# Nanobody recognition of the UPF0342 protein HMPREF9703_00954

The target, UPF0342 protein HMPREF9703_00954: MSVNIYDAANQLERDLRKTDQYKKLEEAFETLQKDDEAKALFDQFRLTQQTLQQKQMTGQEIGEDEAKQAQELSQKVGNNDVLSELIQAEQELGQMIEEINQIALKPIQELYQANQPKQPDLSVVPDEAENSEDN

The starting nanobody, numbered sequentially along its chain: EVQLVESGGGLVQPGGSLTLSCAASGFLVFLSHMAWYRQAPGKKRELVAAIALGGRTEYMDSVKGRFTISRDNAKNSVYLQMNSLRAEDTAVYYCARKGHFPLGRHSWGQGTLVTVSS

All structures and outcomes here are computed predictions, not laboratory measurements.

## 1. Binder position 53

The prediction for leucine 53 to lysine is a large setback against the starting design, which remains the reference. The binder's Leu53, in CDR2, rests against target Phe45 while its backbone hydrogen-bonds to target Ser74. The lysine design cannot be placed reliably, but a charged side chain plausibly suits this nonpolar contact poorly.

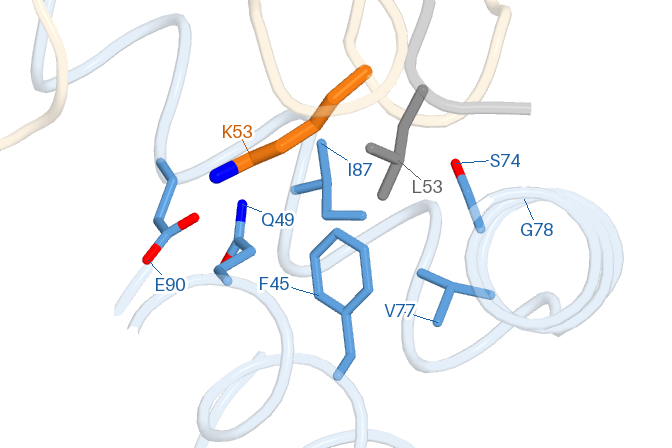
Leucine 53 to lysine, with the old side chain gray, the new one orange, and target residues including Phe45 and Ser74 blue. Throughout, dashed lines are the polar contacts of just the one model drawn; the description keeps to bonds found in a majority of the models.

## 2. Binder positions 31 and 33

Given leucine 31 to aspartate and histidine 33 to asparagine, the nanobody is predicted to bind worse. In the reference's CDR1, Leu31 lies against target Gln49 and Leu52, while His33 touches target Ile87 and hydrogen-bonds to Gln91. The new arrangement is uncertain. Smaller polar side chains may sacrifice packing, though neither mutation can be blamed alone. Both are dropped.

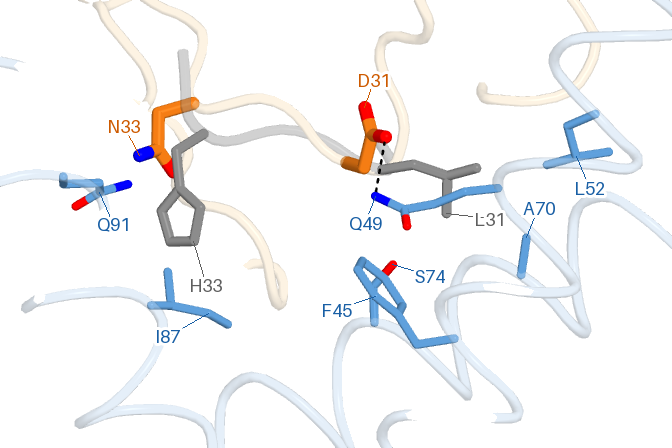
Leucine 31 to aspartate and histidine 33 to asparagine, with target Gln49, Leu52, Ile87 and Gln91.

## 3. Binder positions 26 and 100

Here is the call for glycine 26 to glutamate with histidine 100 to asparagine: predicted binding is flat. Binder Gly26 only grazes the target, whereas glutamate reaches target Met57. In CDR3, position 100 exchanges a hydrogen bond to target Gln49 for packing against Glu90 and Gln91, which the binder's Leu103 and Lys98 respectively give up. Gains and losses may cancel, and the reference stands.

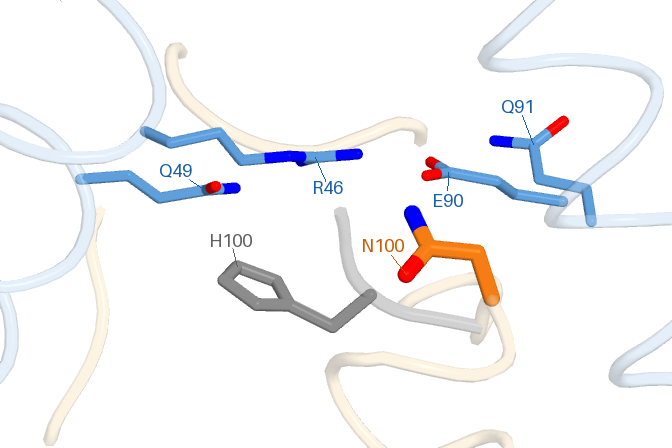
Histidine 100 to asparagine, with target Arg46, Gln49, Glu90 and Gln91.

## 4. Binder positions 100 and 101

With histidine 100 to phenylalanine and phenylalanine 101 to glycine, the modelled interaction loses strength against the reference. Binder His100 hydrogen-bonds to target Gln49, and binder Phe101 sits among target Phe42, Leu86, Ile87 and Glu90. The mutations remove a hydrogen-bonding side chain and move the phenyl ring one position earlier. Either could matter, but no dependable pose emerges, and neither is kept.

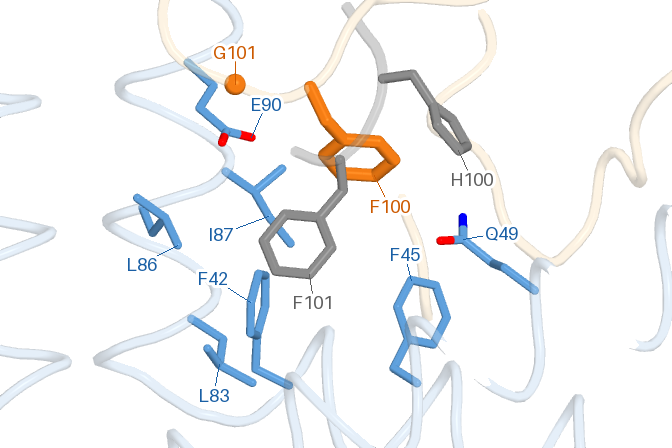
Histidine 100 to phenylalanine and phenylalanine 101 to glycine, laid onto the earlier pose near target Phe42, Gln49 and Ile87.

## 5. Binder positions 30 and 31

If phenylalanine 30 to arginine and leucine 31 to tyrosine are introduced, binding is expected to be far poorer. Binder Phe30 covers target Ala70 and Gln71, with a backbone hydrogen bond to Ser74, and binder Leu31 meets target Gln49 and Leu52. Charge beside added bulk may disrupt this fit between helices, although the new contacts are unresolved. The reference is unchanged.

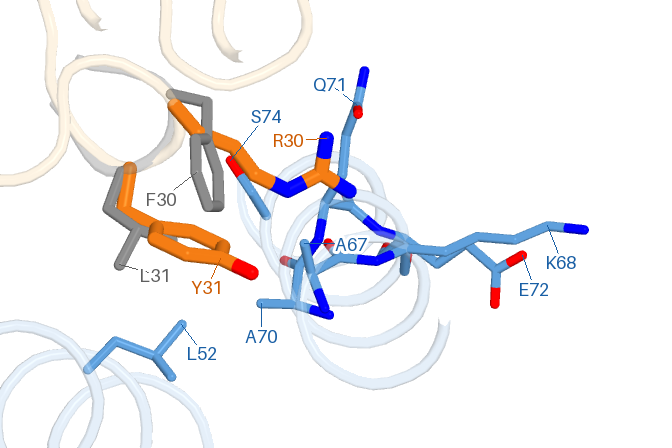
Phenylalanine 30 to arginine and leucine 31 to tyrosine, laid onto the earlier pose near target Leu52, Ala70 and Gln71.

## 6. Binder position 53

For leucine 53 to asparagine, the computed verdict is detrimental, and leucine stays. Asparagine is similar in size but offers a polar amide where leucine presents hydrocarbon to target Phe45. The design has no trustworthy pose. Taken with lysine, it suggests that polarity is unwelcome here even without a charge.

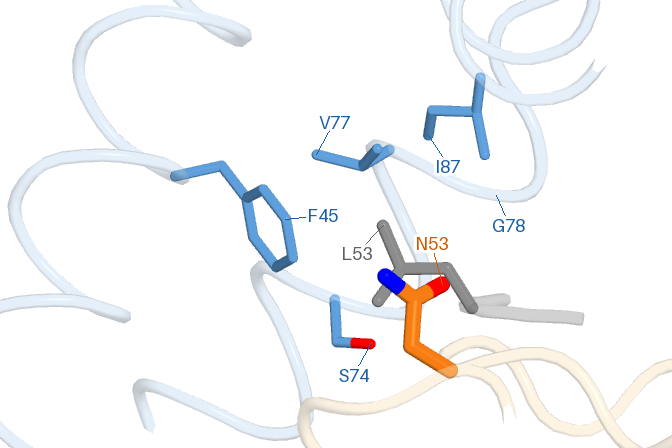
Leucine 53 to asparagine, with target Phe45, Ser74 and Val77.

## 7. Binder positions 101 and 103

In summary, phenylalanine 101 to glycine with leucine 103 to phenylalanine is a predicted setback. Binder Leu103 leans on target Glu90 and hydrogen-bonds to it through the backbone. A ring at 103 may fail to replace the packing of binder Phe101, or may itself fit badly. Without a reliable structure the cause remains open, and the pair is discarded.

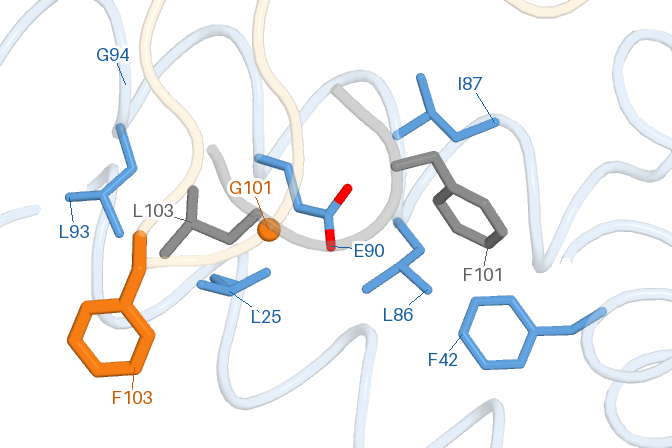
Phenylalanine 101 to glycine and leucine 103 to phenylalanine, laid onto the earlier pose near target Phe42, Leu86 and Glu90.

## 8. Binder positions 27 and 33

Given phenylalanine 27 to asparagine and histidine 33 to leucine, the nanobody is expected to bind about as well as the reference. Binder Phe27 merely brushes target Gln56, whereas the backbones of binder Asn27 and Leu28 both hydrogen-bond to it. Binder Leu33 still touches target Gln91 but loses histidine's hydrogen bond and its contact with Ile87. New backbone bonds, including one from binder Gly99 to target Gln91, may compensate. Neither mutation is retained.

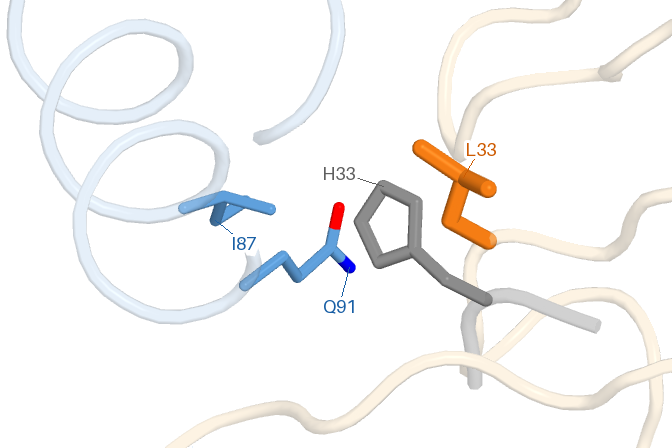
Histidine 33 to leucine, with target Ile87 and Gln91.

## 9. Binder positions 30 and 99

The call for phenylalanine 30 to valine with glycine 99 to proline is that predicted binding is up, making this design the reference. Binder Val30 preserves the contacts with target Ala70, Gln71 and Ser74. Binder Gly99 only skims target Gln91, and proline makes no persistent contact.

Elsewhere, binder Gly26 gains a backbone bond to target Gln56, while binder Leu31 loses one and His33 loses packing. These contacts do not explain the gain. Proline may stiffen CDR3 usefully, but its effect is not isolated.

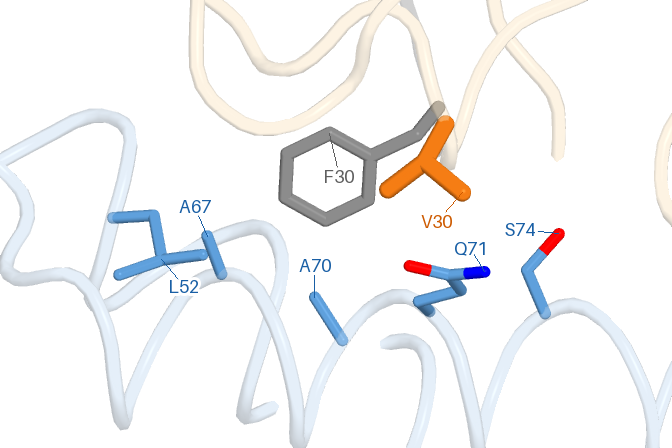
Phenylalanine 30 to valine, with target Ala70, Gln71 and Ser74.

## 10. Binder positions 52 and 105

With alanine 52 to serine and arginine 105 to leucine, the modelled interaction roughly keeps the strength of the reference. Binder position 52 has no lasting contact in either form, and position 105 trades a faint contact with target Asn101 for one with Ile97. Their marginal placement may explain the tolerance. Gains elsewhere, including a hydrogen bond from binder His106 to target Glu98, bring no clear advantage, so the reference holds.

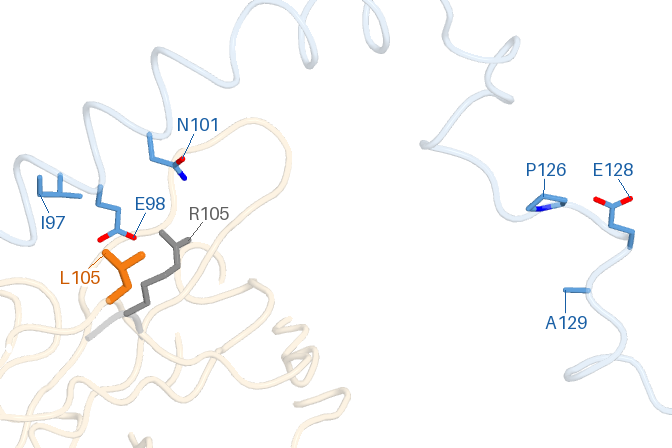
Arginine 105 to leucine, with target Ile97, Glu98 and Asn101.

## 11. Binder position 31

If leucine 31 to tryptophan is introduced, binding is predicted to be poorer. In the current reference, Leu31 contacts target Phe45 and Ala70. Tryptophan keeps both and adds target Thr48, Gln49, Leu52 and Leu73, but the nanobody shifts. The large indole may fit only by displacing the binder from a better position, so touching more residues need not help. Leucine is retained.

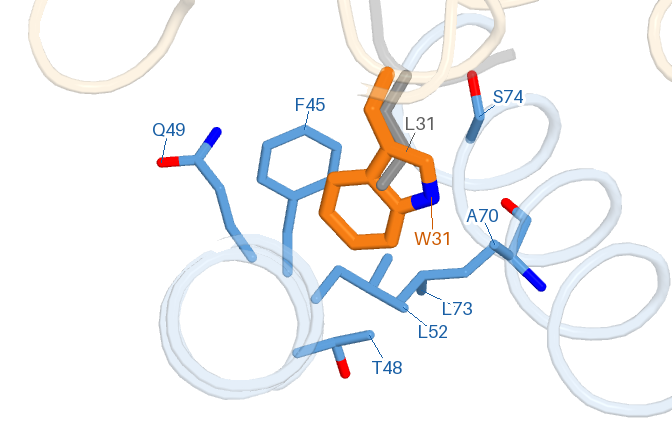
Leucine 31 to tryptophan, with target Phe45, Gln49, Leu52 and Ala70.

## 12. Binder positions 30 and 101

For valine 30 to tyrosine with phenylalanine 101 to glycine, the computed verdict is beneficial, and both enter the reference. Binder Tyr30 keeps valine's partners, target Ala70, Gln71 and Ser74. Binder Gly101 surrenders the ring's broad packing and retains only a backbone bond to target Glu90.

The nanobody repositions: its Leu31 gains target Leu52 and a backbone bond to Gln49, and its His33 regains target Ile87, while its Gly26 and Leu103 lose backbone bonds. Because Gly101 also appears in the poorer designs 4 and 7, its effect may depend on the accompanying residues, perhaps binder Pro99 or Tyr30.

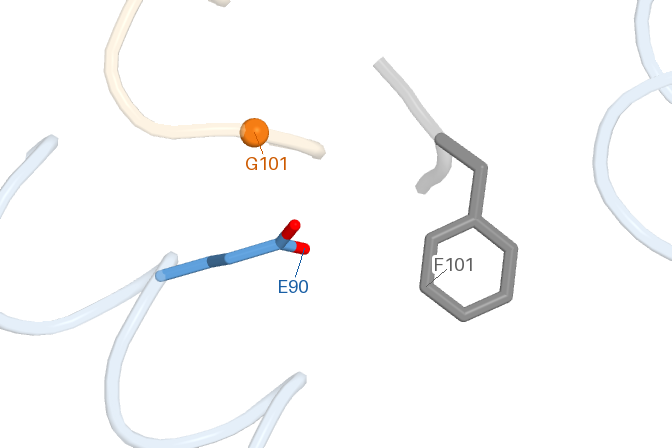
Phenylalanine 101 to glycine beside target Glu90, with the old binder laid onto the new pose.

## 13. Binder position 54

The prediction for glycine 54 to asparagine is an improvement, and the design becomes the reference. Binder Gly54 scarcely reaches target Ser74, Gln75 and Gly78. Asparagine settles against the latter two and bonds through its backbone to Gln75, while its amide hydrogen-bonds to target Asn79 and the backbone of Gly78. The gain belongs to this mutation alone, probably because a short polar side chain finds partners beyond glycine's reach.

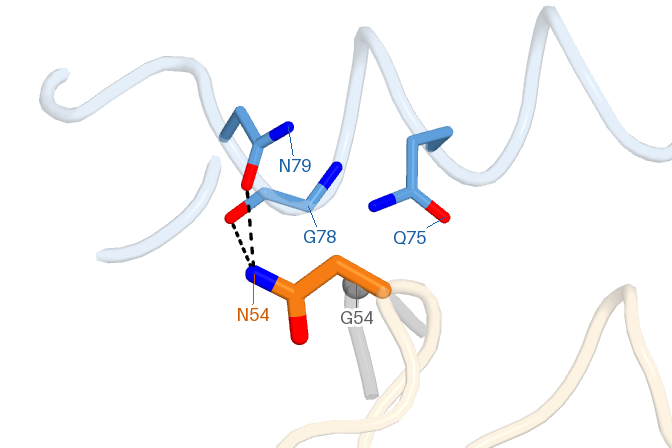
Glycine 54 to asparagine, with target Gln75, Gly78 and Asn79.

## 14. Binder positions 30 and 53

Given tyrosine 30 to aspartate and leucine 53 to proline, the nanobody is predicted to bind far worse. Of tyrosine's contacts, aspartate retains only a glancing one with target Gln71. Proline makes a backbone bond to that residue but loses leucine's packing against target Phe45, Ser74 and Val77. The binder moves, and its Leu31 leaves target Phe45, Gln49 and Leu52. New hydrogen bonds from CDR3 to target Gln91 apparently cannot replace so much packing, and both mutations are rejected.

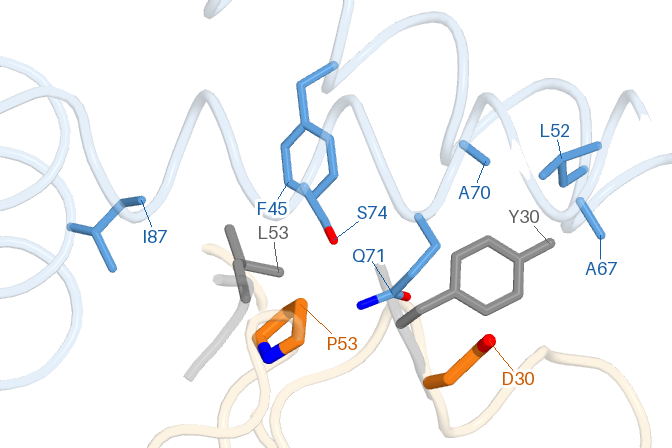
Tyrosine 30 to aspartate and leucine 53 to proline, with target Phe45, Ala70, Gln71 and Ser74.

## 15. Binder position 26

Here is the call for glycine 26 to leucine: predicted binding is down, so glycine stays. Leucine presses against target Met57, which glycine only skirts. Binder His33 gains contact with target Ile87, while binder Leu53 loses packing against target Ser74. These small exchanges leave the decline unexplained, though the loop may need glycine's backbone freedom more than design 3 suggests, or simply tolerate glutamate better than leucine.

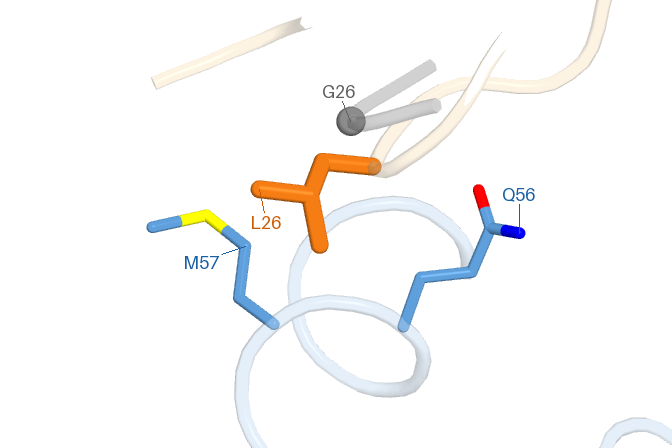
Glycine 26 to leucine, with target Gln56 and Met57.

## What the target asks of a binder

The best overall is design 13: EVQLVESGGGLVQPGGSLTLSCAASGFLVYLSHMAWYRQAPGKKRELVAAIALNGRTEYMDSVKGRFTISRDNAKNSVYLQMNSLRAEDTAVYYCARKPHGPLGRHSWGQGTLVTVSS

It differs from the start by Tyr30, Asn54, Pro99 and Gly101 and is predicted to bind far better, with moderate confidence in the modelled interface.

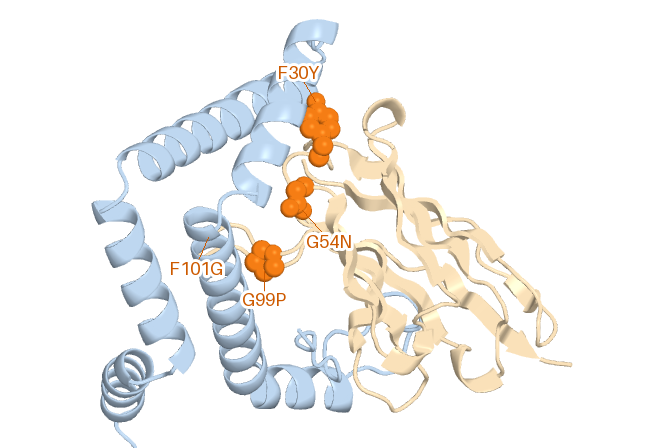
The final complex, with the target pale blue, the binder pale orange, and side chains that differ from the start as orange spheres.

The predictions favor leucines at binder positions 31 and 53, both against target Phe45, and an uncharged residue at 30 over target Ala70 and Gln71, where phenylalanine, valine and tyrosine all fit. Beside this core, they favor asparagine at 54 for hydrogen bonding to target Gln75, Gly78 and Asn79. Supporting contacts join binder Leu28 to target Leu52 and Ile62, binder Asn73 to target Gln71, binder His33 and Lys98 to target Gln91, and binder Arg105 and His106 to target Glu98.

They disfavor lysine or asparagine at binder position 53, tryptophan at 31 and leucine at 26. Charge at 30, aspartate or tyrosine at 31, and proline at 53 also look unfavorable, though only from paired mutations. Glycine at 101 is favored only in the company of Tyr30 and Pro99.